Mutations in a nanobody designed against an Actinomycetes cupin

The target is a cupin from Actinomycetes.

Target sequence: MLNCTRIYADDQGAARFEDIRIPMTPEEPGPETLSVSEVFGASGLIFARAVAGGGHPDQPEPRRALGIVLAGSSEISASGETRTFTTGDILLIEDTEGVGHSSRTADGFLVALAILDPPR

Starting nanobody, numbered sequentially rather than by an antibody scheme: QVQLQESGGGLVQAGGSLRLSCAASERIRNVKNEGWYRQAPGKEREFVATISSSGKAYYADSVKGRFTISRDNAKNTVYLQMNSLKPEDTAVYYCAAFVARPFWGFSYWGQGTQVTVSS

A model of the two together, with the target as the first chain:
Amino acid sequence: MLNCTRIYADDQGAARFEDIRIPMTPEEPGPETLSVSEVFGASGLIFARAVAGGGHPDQPEPRRALGIVLAGSSEISASGETRTFTTGDILLIEDTEGVGHSSRTADGFLVALAILDPPR
Amino acid sequence: QVQLQESGGGLVQAGGSLRLSCAASERIRNVKNEGWYRQAPGKEREFVATISSSGKAYYADSVKGRFTISRDNAKNTVYLQMNSLKPEDTAVYYCAAFVARPFWGFSYWGQGTQVTVSS
Repeated sequence: MLNCTRIYADDQGAARFEDIRIPMTPEEPGPETLSVSEVFGASGLIFARAVAGGGHPDQPEPRRALGIVLAGSSEISASGETRTFTTGDILLIEDTEGVGHSSRTADGFLVALAILDPPR
Repeated sequence: QVQLQESGGGLVQAGGSLRLSCAASERIRNVKNEGWYRQAPGKEREFVATISSSGKAYYADSVKGRFTISRDNAKNTVYLQMNSLKPEDTAVYYCAAFVARPFWGFSYWGQGTQVTVSS
């Protein structure tokens, strides 16, 4: 299992965090085998860097994205809850409507964002 | 280059009403959301209201039931109707438009308009 933090819009348009797990399945039976996740369909990949003190106010995410923090850290706030994401953390960002979330970084961060296809 | 211009701010007594307007200099393509934010002296800018490109509106709890956001696409203008105003609504009000792009989105902001609610 691979831990991931989901950000979504509830039915009243408020952004919320949800802790989810991505299943990891061995490709073959036995020890020392490779485990893989499902395939995430994506239309693109973006790398985004913010300088120290960067961020944004509450706004929805333009598109569904899977974020992987490559360096530094970012604080993300949703509905009064603040969480810190650092290197290796994975986010499923799905608050594409509503109030959205805010972010800021004290020391800068670098993230890879896979732009996900719409859910099936 | 798109510019946002707020108008309609001013001084009003508690219990009164104001209507803010945010006119865009031209139609904004690929708009995700348009909204209003406010900042009181010594405080962080806070969310007030937003309207999606499909016309769905969302509000901060502190203004729900008192404020209404709307849009007139023919005039490239977003409105904030503020009723039952309280002294705690005193702030500079900023309009913003958030654009969806192939990469991380970006925003347009107005310069702000002062709203002062006296007791």

All structures and effects are computed rather than measured, with each outcome drawn from a comparison of predicted interfaces.

1. Mutating F to L at position 98, in the binder's CDR3, gives a design that is predicted to bind better than the starting one. F98 rests against target Q59, whereas L98 meets target P60 and P62. A smaller, branched aliphatic side chain probably fits these nonpolar proline rings more comfortably. This design becomes the incumbent, the best so far and the basis for further mutation.

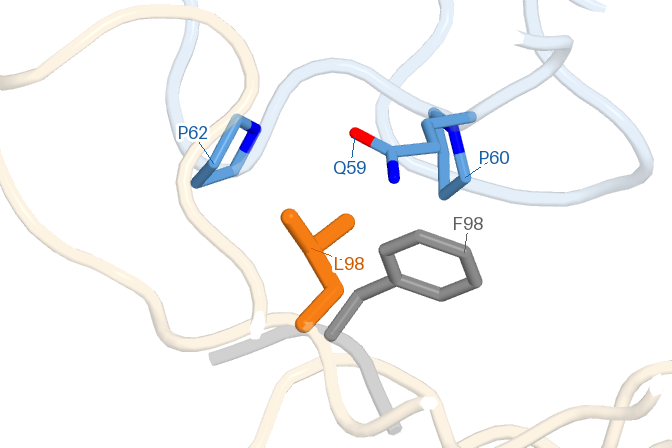
F to L at position 98, with the old side chain gray, the new one orange and target Q59, P60 and P62 blue. These views use one predicted model apiece and draw its polar contacts as dashes; the text goes by what most predictions agree on, which may be fewer bonds.

2. This round combines L to Y at position 98 with G to T at position 105, both in CDR3, and the variant is predicted to bind far worse. In the incumbent, L98 touches target P60 and P62, while G105 has no consistent contact. The variant cannot be placed reliably on the target, and this round does not separate the two mutations. Neither is kept.

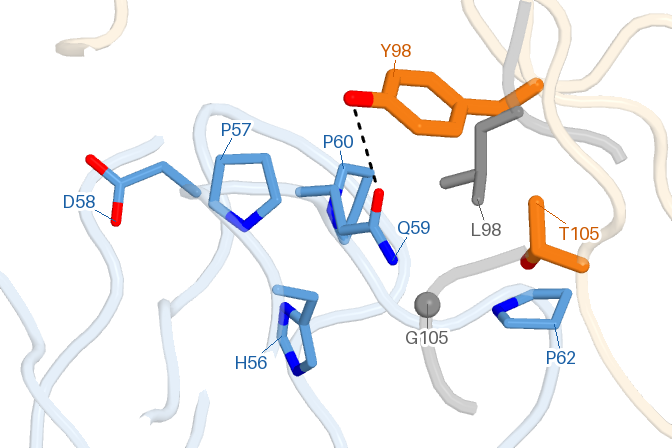
L to Y at position 98 and G to T at position 105, with target H56 to P60 and P62.

3. With Y to K at position 58, in CDR2, the nanobody is predicted to bind far worse. Y58 lies against target G13 and G98, and no dependable arrangement emerges with lysine. Glycines leave backbone exposed, which a flat ring may cover better than a flexible, charged chain. Y58 stays.

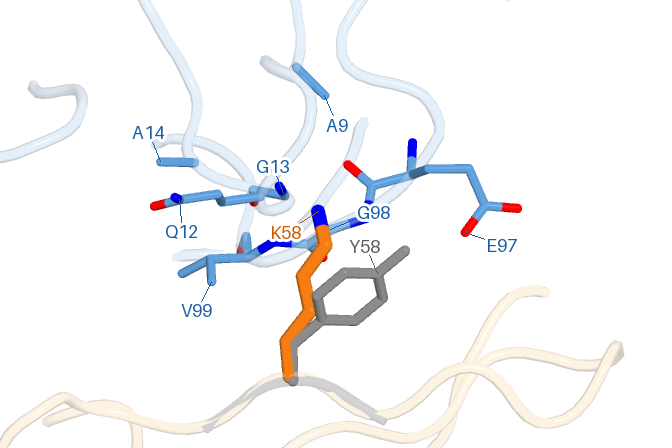
Y to K at position 58, overlaid on the earlier pose, with target Q12, G13, G98 and V99.

4. Changing P to K at position 102, in CDR3, leaves predicted binding about the same. Neither residue keeps a stable contact with the target, so the added charge presumably has little to act on. The incumbent stands.

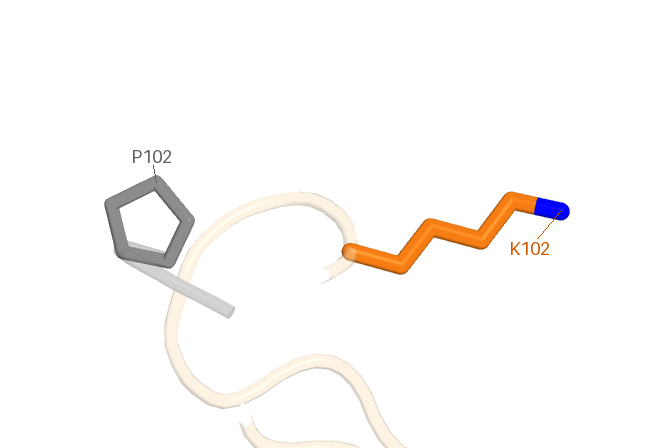
P to K at position 102, with the old binder overlaid on the new pose and no target residue near enough to draw.

5. The variant with A to N at position 100, in CDR3, is predicted to bind about as well as the incumbent. A100 only grazes target P62 and R63, and asparagine packs against both. The cost of partly burying a polar amide may offset the closer fit. The mutation is not retained.

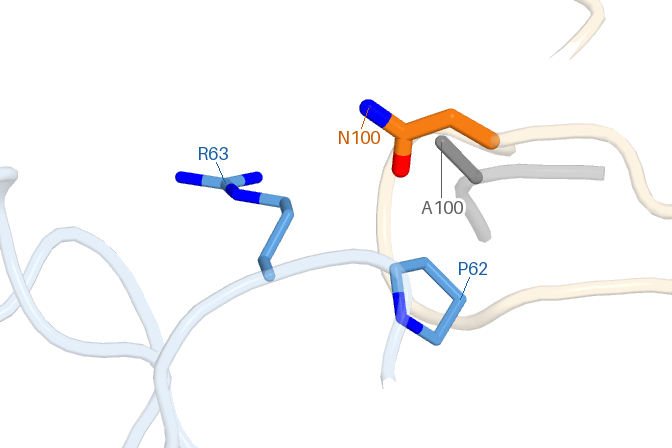
A to N at position 100, with target P62 and R63.

6. P to G at position 102 makes no appreciable difference to predicted binding. Where proline has no lasting contact, the glycine backbone forms a hydrogen bond to target R63, and binder F103 gains packing against target I115. The contacts do not explain why these gains bring no benefit. P102 remains.

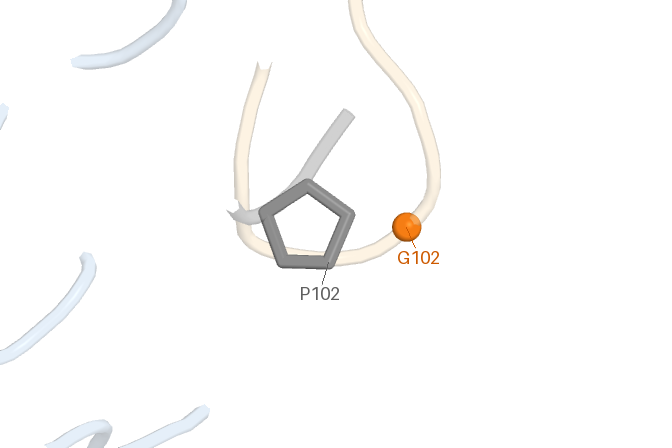
P to G at position 102, with the old binder overlaid on the new pose and no target residue within drawing range.

7. After Y to Q at position 58, the design is predicted to bind far worse and is set aside. The tyrosine's packing against target G13 and G98 gives way to a complex too uncertain to interpret. Since neutral glutamine fares as poorly as lysine, loss of the ring is a likelier cause than added charge.

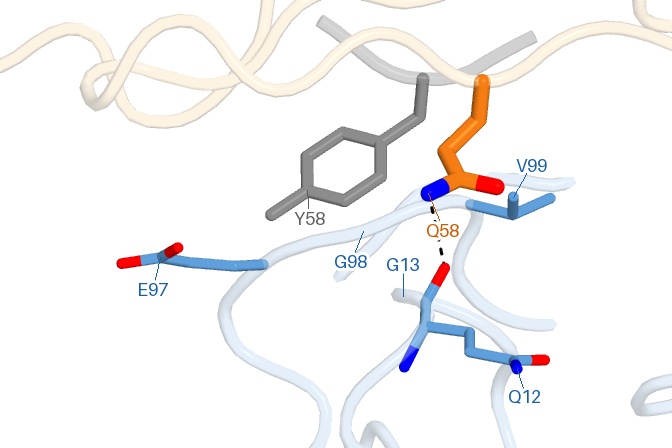
Y to Q at position 58, with target Q12, G13 and E97 to V99.

8. Made alone, L to Y at position 98 yields a variant predicted to bind worse, so L98 stays. Tyrosine keeps the contacts with target P60 and P62, adds Q59 and hydrogen bonds to the P60 backbone, while binder F103 reaches target I46. These gains do not account for the decline, although both aromatic residues tried here trail leucine, suggesting a size or shape preference. The larger drop in round 2 implies that T105 adds a penalty in that pair.

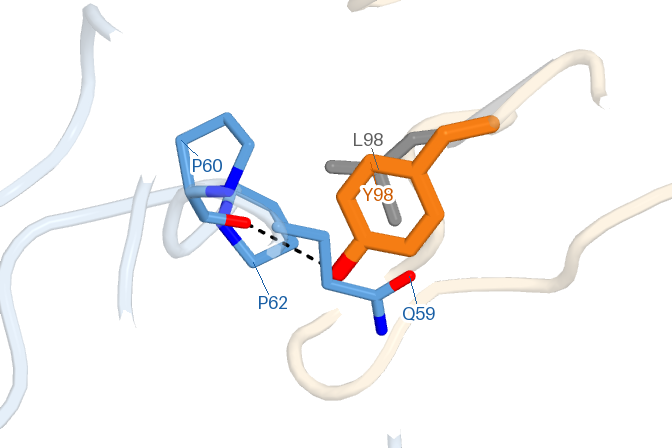
L to Y at position 98, with target Q59, P60 and P62.

9. Predicted binding is essentially unchanged by W to H at position 104, in CDR3. Tryptophan contacts target L113, whereas histidine contacts target I46, and binder F103 settles against target G44 and I46. One set of packing contacts seems to substitute for another. The incumbent keeps W104.

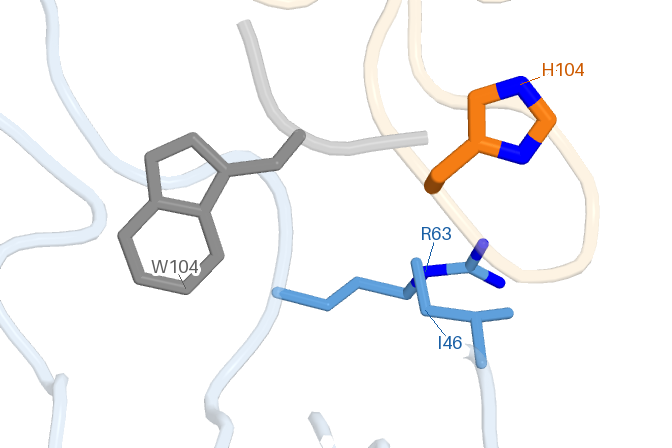
W to H at position 104, with target I46 and R63 and the old binder overlaid on the new pose.

10. With R to G at position 101, in CDR3, the nanobody is predicted to bind better. The incumbent's arginine has no steady partner, but the glycine backbone hydrogen bonds to target R63. Binder W104 gains packing against target P62 and A65, while binder L98 loses its contact with P62. Glycine's conformational freedom may let the loop sit more closely on the target. This variant is the new incumbent.

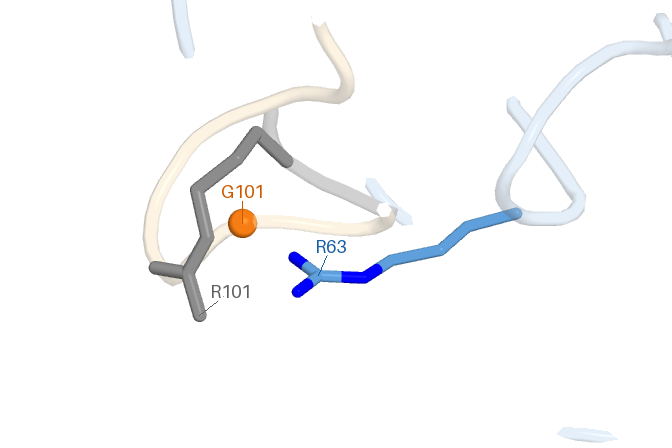
R to G at position 101, with target R63.

11. S to L at position 52, in CDR2, produces a design predicted to bind worse. Serine only brushes target E97, while leucine presses against it, and the hydrogen bond from binder S107 to target Q59 disappears. A bulky nonpolar group beside a carboxylate may be unfavorable and may shift the binder. S52 is kept.

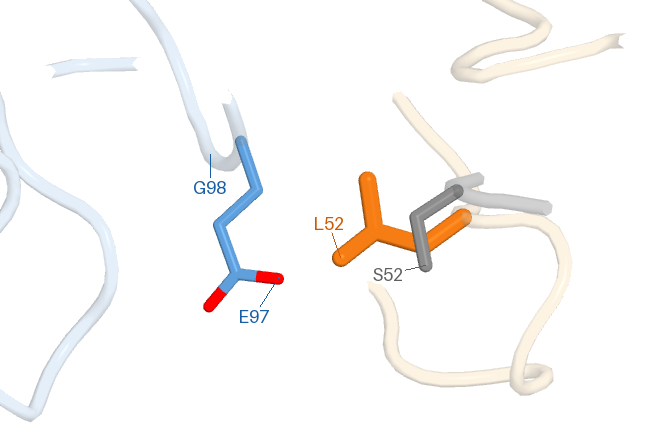
S to L at position 52, with target E97 and G98.

12. Together, A to Q at position 100 and F to T at position 103, both in CDR3, leave predicted binding much as it is. The original residues touch the target only lightly. Q100 packs against target R63 and the T103 backbone hydrogen bonds to it, but binder Y58 loses contact with target Q12. Gains and losses may cancel, and neither mutation is adopted.

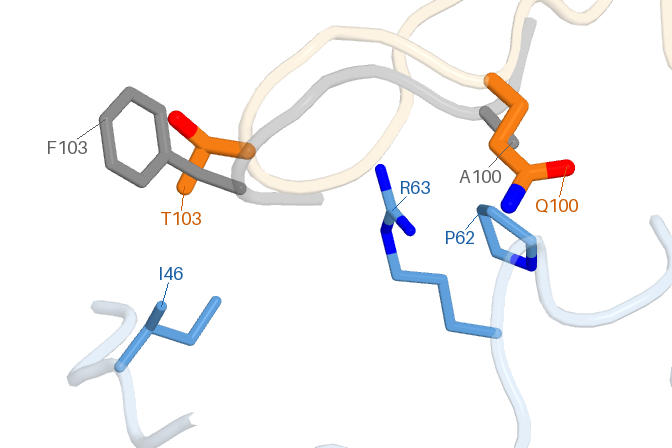
A to Q at position 100 and F to T at position 103, with target I46, P62 and R63.

13. A design carrying A to V at position 100 and S to D at position 107, both in CDR3, is predicted to bind better. Valine turns alanine's glancing contact with target P62 and R63 into packing, while aspartate gives up serine's hydrogen bond to target Q59 and scarcely touches it. Nonpolar packing by valine is a plausible explanation, but neither mutation is tested alone. Both pass into the incumbent.

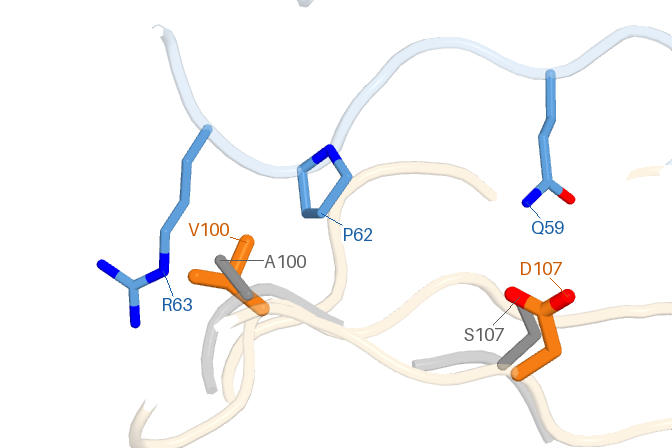
A to V at position 100 and S to D at position 107, with target Q59, P62 and R63.

14. Following D to H at position 107, the nanobody is predicted to bind worse. Histidine lies against target Q59, which aspartate only skims, but binder W109 loses its packing with target P57. The larger ring may make its contact at the expense of the neighboring one. D107 is retained.

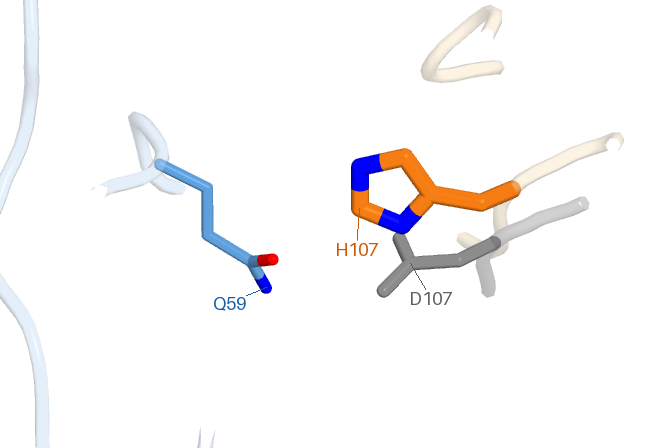
D to H at position 107, with target Q59.

15. The variant with G to P at position 101 is predicted to bind far worse and is discarded. Binder positions 101 and 103 both lose their backbone hydrogen bonds to target R63, and binder W104 parts from target P62 and A65. Proline restricts the backbone and lacks an amide hydrogen, so it probably cannot support the loop shape that glycine allows.

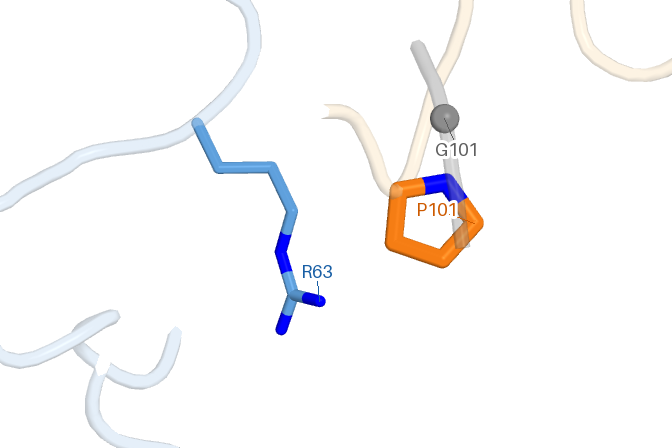
G to P at position 101, with target R63.

16. Mutating G to F at position 105 gives a design predicted to bind worse. The ring packs against target P62, which glycine hardly reaches, and binder L98 gains target Q59. However, binder W104 loses target P62, binder F103 loses its backbone hydrogen bond to target R63, and binder Y58 loses target Q12. A side chain here appears to crowd the loop, consistent with round 2. G105 stays.

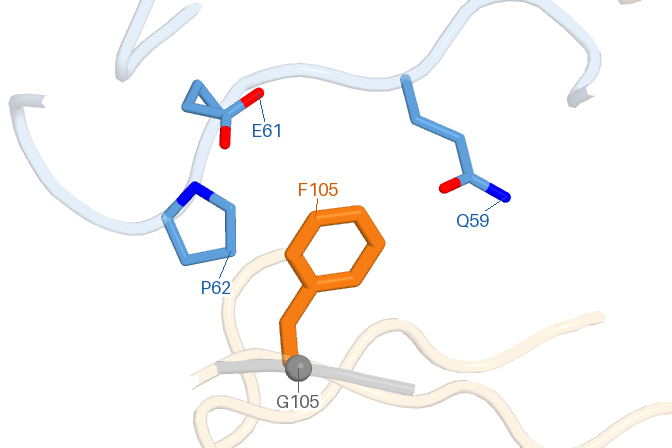
G to F at position 105, with target Q59, E61 and P62.

17. With N to R at position 33, in CDR1, the design is predicted to bind worse. Arginine preserves asparagine's packing against target P60 and adds a hydrogen bond to target Q59, so the contacts leave the result unexplained. Confining a long, charged side chain may cost more than the bond returns. N33 remains.

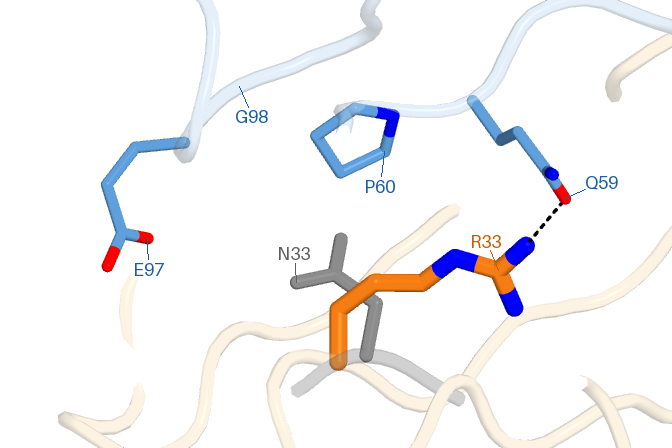
N to R at position 33, with target Q59, P60, E97 and G98.

18. G to E at position 101 results in a variant predicted to bind worse. The backbone hydrogen bond to target R63 dwindles to a marginal contact, and binder W104 no longer packs against that arginine. Arginine, proline and glutamate all trail glycine here, which points to backbone freedom or space rather than charge. The incumbent is unchanged.

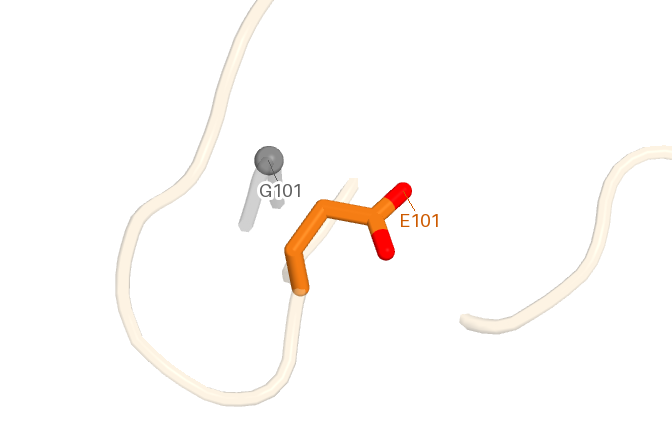
G to E at position 101, with no target residue close enough to draw.

19. When V to A at position 100 is paired with W to F at position 104, the nanobody is predicted to bind far worse. Alanine only grazes target P62 and R63, where valine packs. Phenylalanine keeps target I46 but loses tryptophan's packing against target P62, R63, A65 and L113, along with the backbone hydrogen bond to R63. Binder L98 regains target P62. The two smaller side chains probably underfill the site, though their shares cannot be separated. Neither is kept.

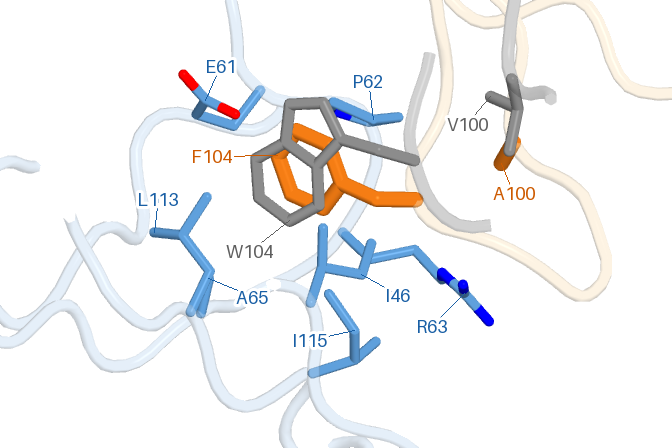
V to A at position 100 and W to F at position 104, with target I46, P62, R63, A65 and L113.

The best design overall is the incumbent from round 13, carrying F to L at position 98, A to V at position 100, R to G at position 101 and S to D at position 107. It is predicted to bind far better than the starting nanobody, with moderate confidence in the modelled interface.

Final sequence: QVQLQESGGGLVQAGGSLRLSCAASERIRNVKNEGWYRQAPGKEREFVATISSSGKAYYADSVKGRFTISRDNAKNTVYLQMNSLKPEDTAVYYCAALVVGPFWGFDYWGQGTQVTVSS

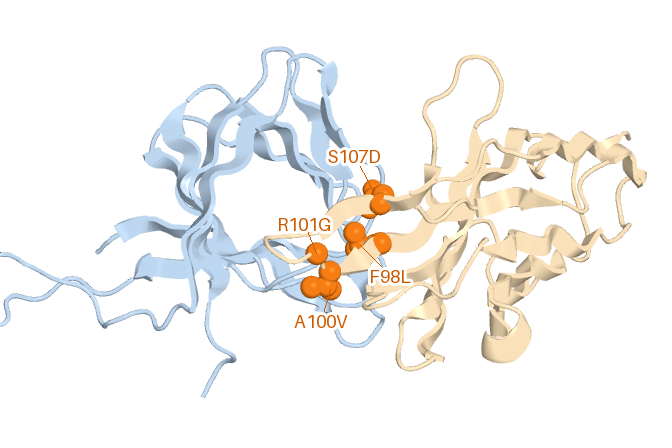
The final complex, with the target pale blue, the binder pale orange and side chains that differ from the start as orange spheres.

The predictions favor a binder that follows the target loop from P57 to R63. In CDR3, this means leucine rather than an aromatic residue at position 98, against target P60, and glycine at position 101, which joins positions 103 and 104 in backbone hydrogen bonds to target R63. Binder V100, against target P62 and R63, is favored together with D107. Binder W104 spans target I46, P62, R63, A65 and L113, although histidine is tolerated there in an earlier design. In CDR2, the predictions strongly favor aromatic Y58 over flexible polar residues for covering target G13 and G98.

Binder K32, Y37, F47 and W109 also contact the target, and binder E44 forms a salt bridge with target R104, but their preferences are untested. Binder position 102 tolerates both replacements tried. The predictions disfavor replacing G101, especially with proline, and the larger side chains tried at binder positions 33, 52, 105 and 107. An added contact alone is a poor guide to predicted binding, particularly when it displaces existing ones.